# Mutating a minibinder against a Paenibacillaceae DUF3888 protein

A loop proline, set between a glycine and a histidine, is the landmark of this site on the DUF3888 domain-containing protein from Paenibacillaceae. The site is made almost entirely of loops, and a helical minibinder of 69 residues lies across them. All structures and outcomes here are computed from a structural model, so they are plausible but untested.

Target sequence: MIYSKWAYGTVFVCTLLFAPQVSAATADLPCQRAILTLLAPEIQAQVGNYYKDKLTETPTFAPFLGGNRLEIESFSSHLDVVVTVIPYVGPHLSVGKDRMTFRIDNTGKVIAESYAHIEDINLPPNWKHIRK

Starting binder sequence: NEEYEEELEYYKELMKYYLEKYDLDEDDFEYMMGNYLYYFYQSGLFSPEELQEIKEMFMEEYERYARRR

Modelled complex:
Amino acid sequence: MIYSKWAYGTVFVCTLLFAPQVSAATADLPCQRAILTLLAPEIQAQVGNYYKDKLTETPTFAPFLGGNRLEIESFSSHLDVVVTVIPYVGPHLSVGKDRMTFRIDNTGKVIAESYAHIEDINLPPNWKHIRK
Amino acid sequence: NEEYEEELEYYKELMKYYLEKYDLDEDDFEYMMGNYLYYFYQSGLFSPEELQEIKEMFMEEYERYARRR
């Protein structure tokens, strides 16, 4: 079994979010990674949509690498999940910093609520043509 | 340990893949390597000693590729 393929911190993310409001500020790294990994399709959809008319390639992000932030606010009917990521193209050439908000209801349905582009990150000279 | 060695081999193959696919010059490779090392550091997945070993492996793969092309 390959370690990176089989996360040992697999499904304990929900059991580690014990205190109210604390879950938003400082989720430990395995919990943060688990939540980001589960949300990755939704995050990727939002990132792809934002960049589709700005880059010649669709950027992606890496939930297991650093640079991401995760903040969660818990209500009785849902979670509000704020995600900040650093999308990249090609051989990990960062293009920006973006924040998005998801609402996750108690059945696990995920709704994208907002997207904010925080800043551009300059591409190296050989790659500037990627920006439209 | 064995888990770390598997991850080291995974990233070694990834570096070979990026070098072949993009024909990276030294400046682009150093930029990519810097991103990986910085984000590895922030992830908490690797010790300082492991990060140094990863950096050395990245540089070795670049030098091996640069000699062949």
């Amino acid at each position: 079994m390959i370690y990176s393929k089989w996360a040992y911190g697999t499904v304990f993310v929900c059991t580690l979010l014990f205190a109210p409001q604390v879950s938003a500020a400082t989720a430990d790294l395995p919990c943060q990674r688990a939540i980001l990994t589960l949300l990755a399709p939704e995050i990727q959809a939002q990132v792809g949509n934002y960049y589709k008319d700005k880059l010649t390639e669709t950027p992606t992000f890496a939930p297991f690498l650093g640079g991401n932030r995760l903040e969660i606010e818990s209500f009785s009917s849902h979670l509000d999940v704020v995600v900040t990521v650093i999308p990249y193209v090609g051989p990990h050439l960062s293009v920006g910093k973006d924040r998005m908000t998801f609402r996750i209801d108690n059945t696990g349905k995920v709704i994208a609520e907002s997207y904010a582009h925080i800043e551009d990150i300059n591409l190296p000279p050989n790659w500037k043509h990627i920006r439209k | 340990n064995e888990e770390y060695e598997e991850e080291l081999e995974y990233y070694k193959e990834l570096m070979k893949y990026y070098l072949e696919k993009y024909d990276l010059d030294e400046d682009d490779f150093e930029y990519m390597m810097g991103n990986y090392l910085y984000y590895f550091y922030q992830s908490g997945l690797f010790s300082p000693e492991e990060l140094q070993e990863i950096k050395e492996m990245f540089m070795e793969e670049y030098e091996r590729y640069a000699r062949r092309r």

The proline is target Pro91, and the binder surrounds it with Tyr18, Tyr22, Leu24 and Met32. To one side, binder Asp25 and Asp28 hydrogen-bond to target Asn126. To the other, the binder's second helix runs past target His92, Leu65 and Gly66. Each mutant is made from, and compared with, the incumbent, meaning the best design so far.

## 1. E3L

With E3L, predicted binding is essentially unchanged. Binder position 3, in helix 1, has no lasting contact with the target as either glutamate or leucine, which may be why exchanging a charge for a hydrocarbon matters so little. The starting design remains the incumbent.

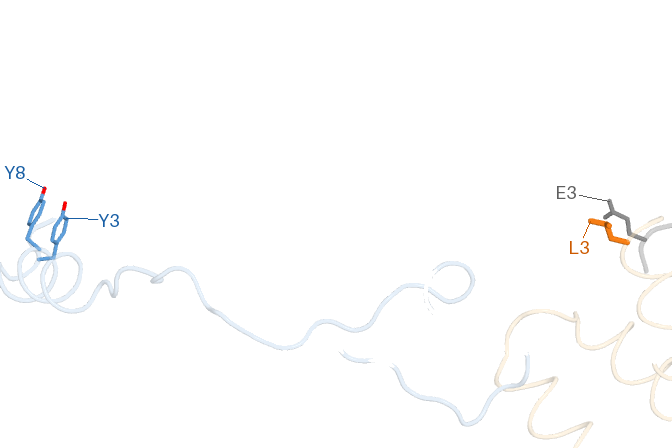
E3L is shown with target Tyr3 and Tyr8, with the old side chain in gray, the new one in orange and target residues in blue. In every panel, a dashed line is a polar contact in that particular model; the text follows the consensus of the predictions, so the two can differ.

## 2. M32R and S43F

Together, M32R and S43F are expected to reduce affinity sharply. In the incumbent's helix 2, Met32 rests on target Pro91 and Ser43 on target Leu65, whereas the mutant cannot be placed reliably on the target. A charge beside the nonpolar proline ring could be costly, as could a bulky ring replacing a small serine, but the two effects cannot be separated. Neither mutation is kept.

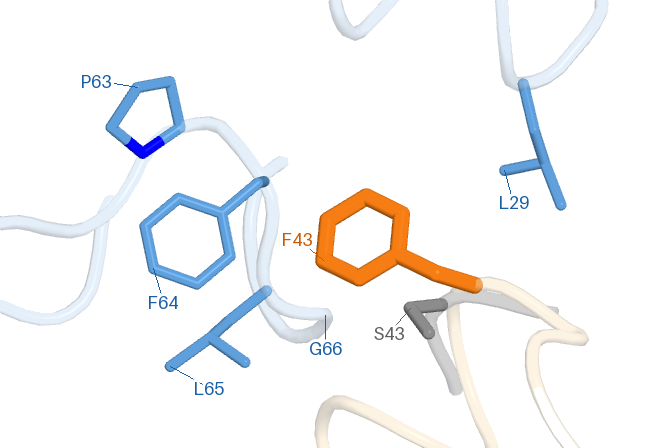
S43F is shown with target Leu29, Phe64, Leu65 and Gly66, with the mutant laid onto the incumbent's pose.

## 3. L19F, D27E and Q42E

The mutant carrying L19F, D27E and Q42E ranks better and becomes the incumbent. In helix 2, binder Asp27 has no stable partner, but Glu27, longer by one methylene, reaches target Pro125. Binder Glu42 still lies against target Gly66, although it loses the glutamine's hydrogen bond to the Gly67 backbone. Position 19, in helix 1, makes no persistent target contact before or after. The added proline contact is a plausible source of the gain, but no mutation is tested alone.

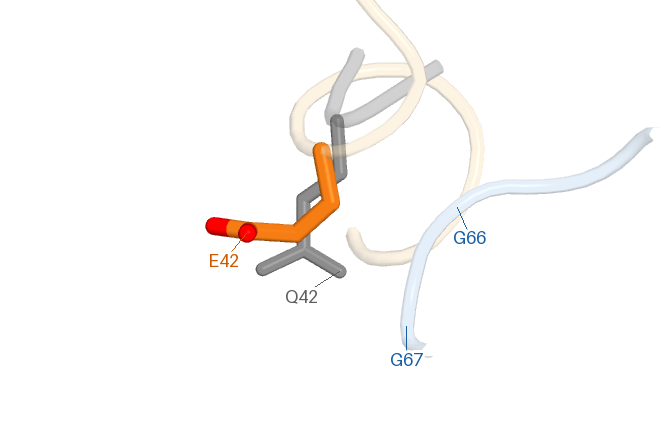
Q42E is shown beside target Gly66 and Gly67.

## 4. Y18R

Y18R is expected to hurt binding. This helix 1 position touches target Pro91 as either tyrosine or arginine, so no lost partner explains the result. The nature of the contact may matter, since a flexible, charged side chain is probably a poorer cover for proline than a largely nonpolar one. The incumbent keeps Tyr18.

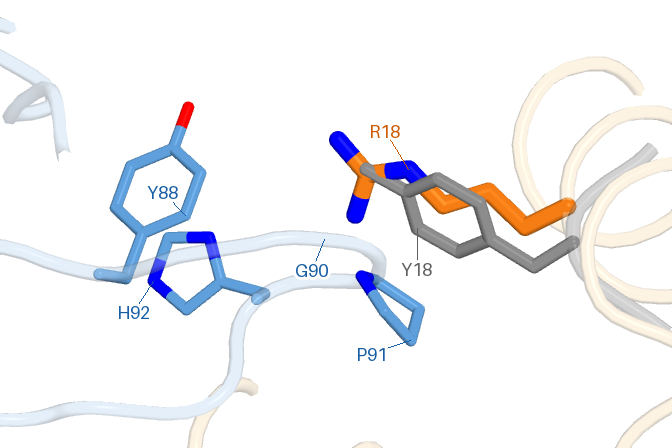
Y18R is shown with target Tyr88, Gly90, Pro91 and His92.

## 5. D25Q and D28I

Combining D25Q with D28I gives a mutant that is far inferior by the score. Binder Asp25, in the loop before helix 2, and Asp28, within that helix, both hydrogen-bond to target Asn126 in the incumbent. Glutamine is longer and neutral, and isoleucine has no side-chain group able to form such a bond. The model finds no dependable binding mode, perhaps because this polar anchor is disrupted. Both aspartates stay.

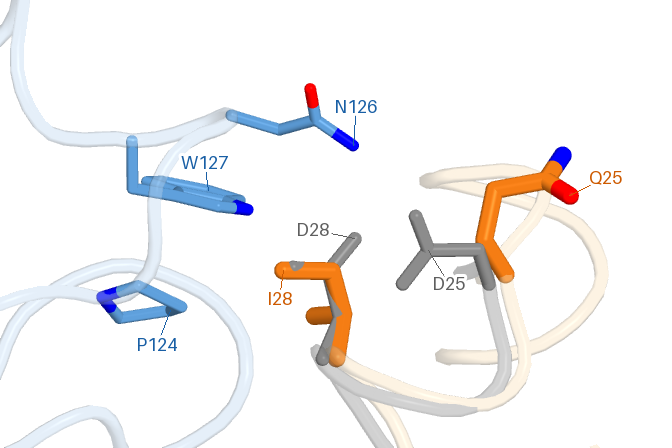
D28I and D25Q are shown with target Pro124, Asn126 and Trp127.

## 6. M32W and E42H

Predicted binding is greatly reduced by M32W with E42H. The incumbent sets Met32 against target Pro91 and Glu42 against target Gly66, but the mutant's position on the target is uncertain. A rigid indole may not fit where flexible methionine does, although the histidine could also contribute. The pair is discarded.

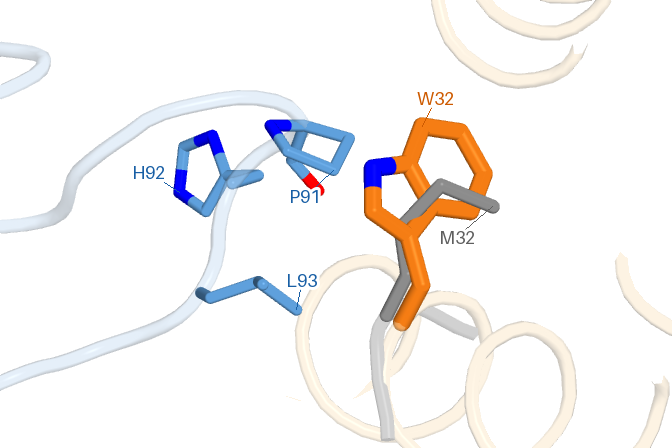
M32W is shown with target Pro91, His92 and Leu93, with the mutant superimposed on the incumbent's pose.

## 7. E27L and D28P

E27L plus D28P ranks far worse, and the incumbent stands. These mutations replace binder Glu27, which touches target Pro125, and Asp28, which bonds to target Asn126. No convincing complex emerges. Proline cannot reproduce the aspartate's hydrogen bond and may alter the early part of helix 2, though its effect is not separable from the leucine's.

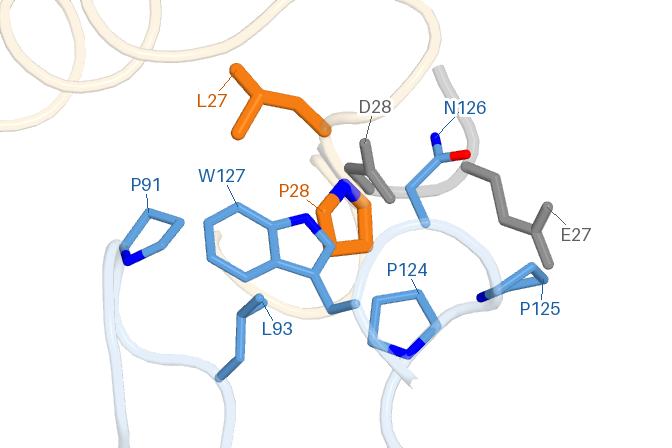
D28P and E27L are shown near target Pro124, Pro125, Asn126 and Trp127, with the mutant laid onto the incumbent's pose.

## 8. N35L

On its own, N35L is expected to reduce affinity. Binder Asn35, in the middle of helix 2, hydrogen-bonds to target Ser94 and the backbone of target His92. Leucine is similar in size but lacks the amide, and it leans on target Leu93 instead. Elsewhere, binder Asp28 gains a hydrogen bond to target Trp127 while Glu27 leaves target Pro125. The new contacts apparently do not repay those lost, suggesting that this spot suits a polar side chain. Asn35 is retained.

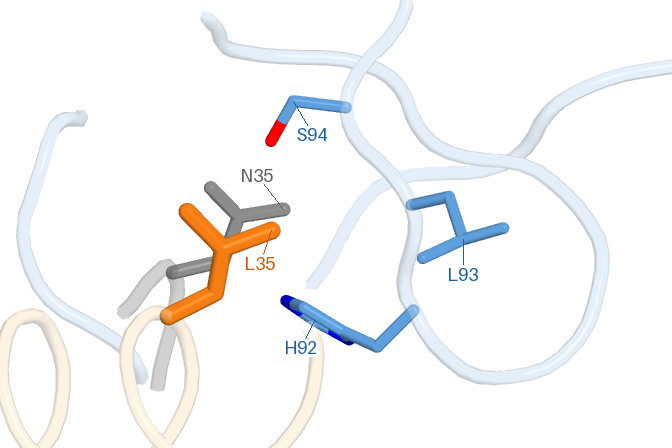
N35L is shown with target His92, Leu93 and Ser94.

## 9. Y18L, M32F and Y36S

Y18L, M32F and Y36S together are expected to hurt binding severely. In the incumbent, Tyr18 and Met32 meet target Pro91, and Tyr36 in helix 2 spans target Leu65 and His92. The mutant has no trustworthy bound arrangement. Serine is probably too small to fill the tyrosine's place, and phenylalanine may crowd the proline, but the loss cannot be assigned to any one mutation. The incumbent is unchanged.

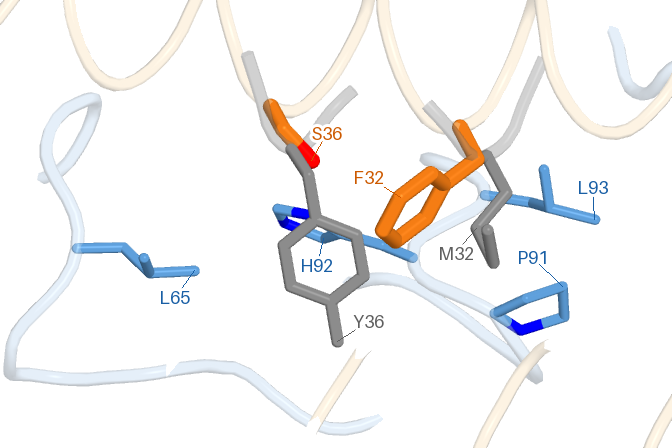
M32F and Y36S are shown with target Leu65, Pro91, His92 and Leu93.

## 10. Y62F

Predicted binding is improved by Y62F, which is carried forward in the new incumbent. The mutation removes a hydroxyl from binder helix 3, where neither ring holds a steady contact with the target. The contacts do not explain the gain, though an effect on the binder's own packing is possible.

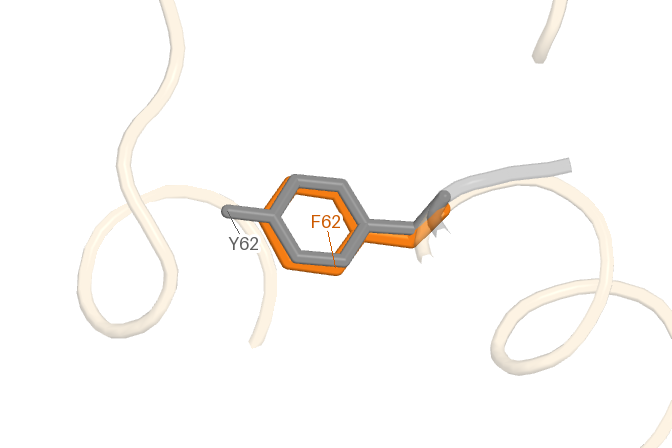
Y62F is shown with no target residue close enough to be drawn.

## 11. Y4F

The Y4F mutant ranks far worse and is dropped. Binder position 4, in helix 1, does not engage the target in either form, yet the modelled interface shifts. Binder Tyr31 moves from target Leu123 to Leu93 and bonds to the Asn122 backbone. Binder Asp28 gains packing against target Asn126, while Tyr36 loses target Leu65. These mixed changes do not clearly account for so large a drop. The same chemical change can evidently have opposite predicted effects at different positions outside the interface.

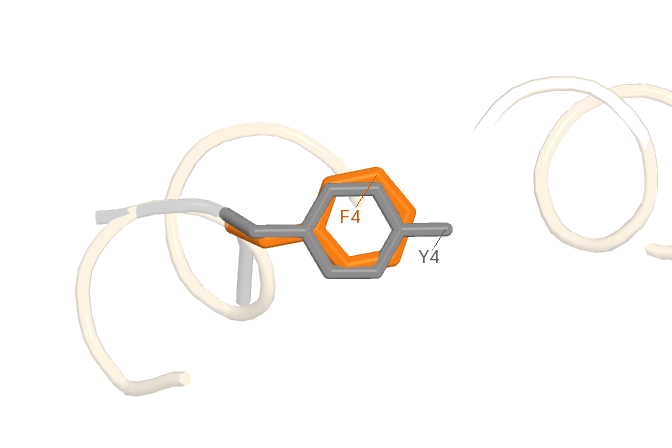
Y4F is shown with the old binder laid onto the new pose and no target residue near enough to be drawn.

## 12. D25L, Y31R and Y36F

With D25L, Y31R and Y36F, predicted binding is much reduced. Binder Leu25 touches target Asn126 but cannot hydrogen-bond to it as aspartate does. In helix 2, Arg31 keeps target Pro124 and exchanges the Leu123 contact for a bond to the Asn122 backbone, while Phe36 keeps target His92 but loses Leu65.

Binder Tyr18 also picks up target His92, and binder Tyr39 parts from target Ile86 and Ser94. Losses at both ends of the site may add up, and none of the mutations is kept.

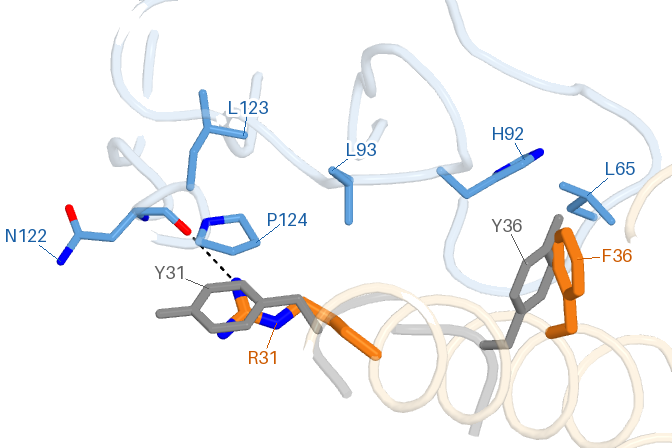
Y31R and Y36F are shown with target Leu65, His92, Leu93, Asn122, Leu123 and Pro124.

## 13. D25E and Y36N

The pairing of D25E and Y36N is far inferior by the score. The incumbent uses Asp25 to bond to target Asn126 and Tyr36 to cover target Leu65 and His92, while the mutant's placement is too uncertain to read contacts from. Glutamate preserves the charge but changes its reach, and asparagine offers much less packing surface than tyrosine. Either could be responsible, and both are rejected.

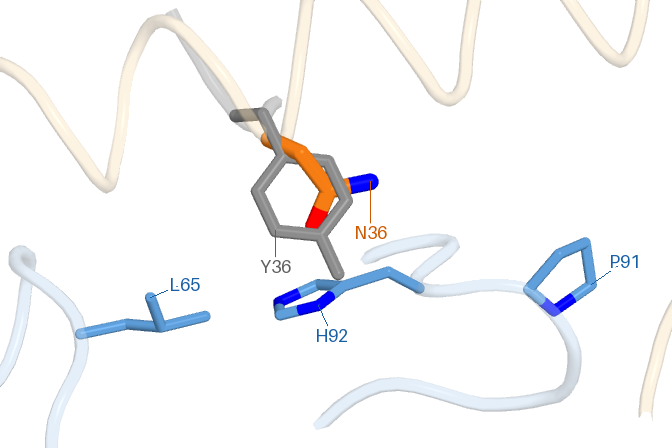
Y36N is shown with target Leu65, Pro91 and His92.

## 14. Y18L and Y39E

Y18L with Y39E is expected to enhance affinity greatly, and this mutant becomes the incumbent. Binder Leu18 maintains a nonpolar contact with target Pro91. In helix 2, Glu39 stays against target Leu65, Gly66 and His92 but gives up the tyrosine's contact with Ile86 and its bond to Ser94. In return, it hydrogen-bonds to His92, and its backbone bonds to that of Gly66. Binder Tyr38 takes over the packing against target Ile86.

A carboxylate is a good partner for a histidine ring, which may explain the gain, although neither mutation is isolated. Y18L also appears in mutant 9, so a mutation from a poorly ranked combination can still belong in a better one.

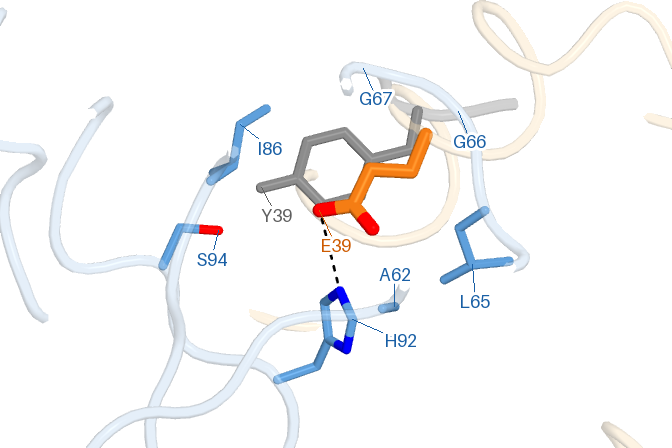
Y39E is shown with target Leu65, Gly66, Ile86, His92 and Ser94.

## 15. D25E, N35I and E42K

A large loss of affinity is expected from D25E, N35I and E42K. In the incumbent, Asp25 bonds to target Asn126, Asn35 bonds to target Ser94 and the His92 backbone, and Glu42 lies along target Gly66 and Gly67. The model cannot settle on a reliable complex for the mutant. Removing the amide at position 35 is a likely contributor, in line with N35L, but the longer acid at 25 and the charge reversal at 42 may add to it. The incumbent holds.

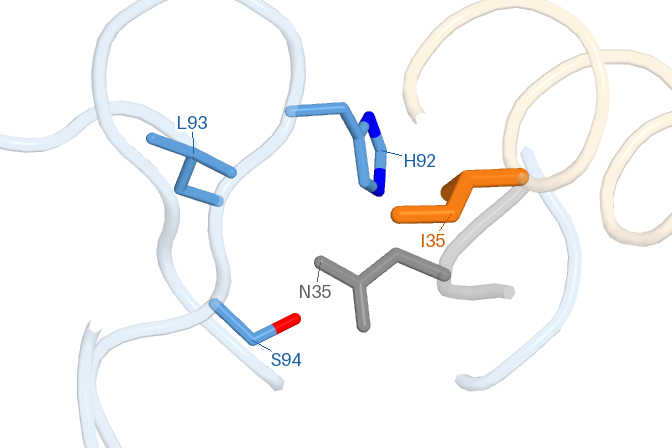
N35I is shown with target His92, Leu93 and Ser94.

## 16. Y31H

Y31H ranks about level with the incumbent and is not adopted. Binder Tyr31 contacts target Leu123 and Pro124, whereas the smaller histidine reaches only Pro124. A ring against the proline may supply most of what this position contributes.

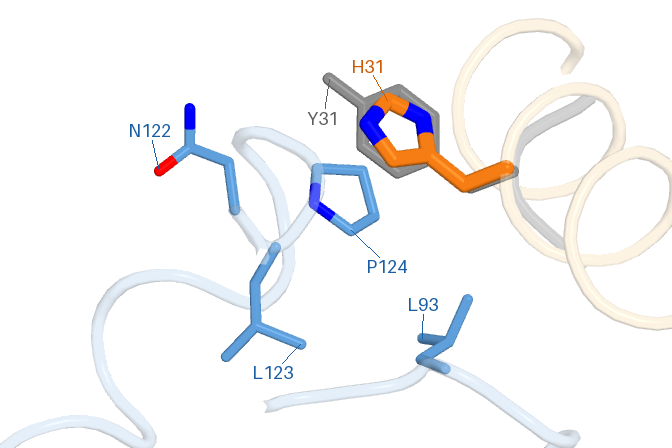
Y31H is shown with target Leu93, Asn122, Leu123 and Pro124.

## The final design

The best design is mutant 14, which carries Y18L, L19F, D27E, Y39E, Q42E and Y62F. It ranks far better than the starting binder, and its interface is predicted with confidence.

Final binder sequence: NEEYEEELEYYKELMKYLFEKYDLDEEDFEYMMGNYLYEFYESGLFSPEELQEIKEMFMEEFERYARRR

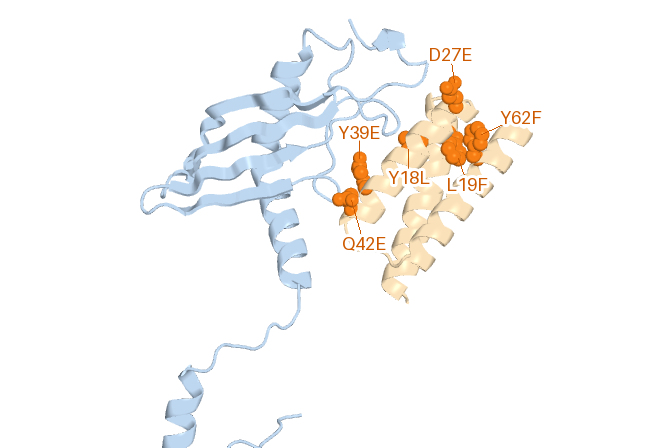
The final complex is shown with the target in pale blue, the binder in pale orange and the side chains that differ from the start as orange spheres.

## What this target wants from a binder

The predictions favor an uncharged, largely nonpolar cover for target Pro91, supplied by binder Leu18, Tyr22, Leu24 and Met32. Around target Leu65 and His92 they favor aromatic packing from binder Tyr36, combined with hydrogen bonds from Asn35 and Glu39. The support for Glu39 is shared with Leu18, since they arrive together. Binder Tyr38, Phe40 and Glu42 extend this face over target Ile86, Leu65 and the Gly66–Gly67 pair, respectively. Positions 22, 24, 38 and 40 are never varied, so their roles rest on modelled contacts alone.

At the target loop from Leu123 to Asn126, the favored design offers short acids at binder positions 25 and 28 to bond to Asn126. It also has a glutamate at 27 reaching Pro125 and a ring at 31 against Pro124, where histidine serves about as well as tyrosine.

Within the interface, the predictions argue most directly against arginine at binder position 18 and leucine at 35. They also disfavor charged or aromatic replacements for Met32 and the substitutions tried at Asp25, Asp28 and Tyr36, though only in combination with other mutations. Positions outside the interface should not be assumed neutral, as the predictions favor phenylalanine at binder position 62 but strongly prefer tyrosine to phenylalanine at position 4.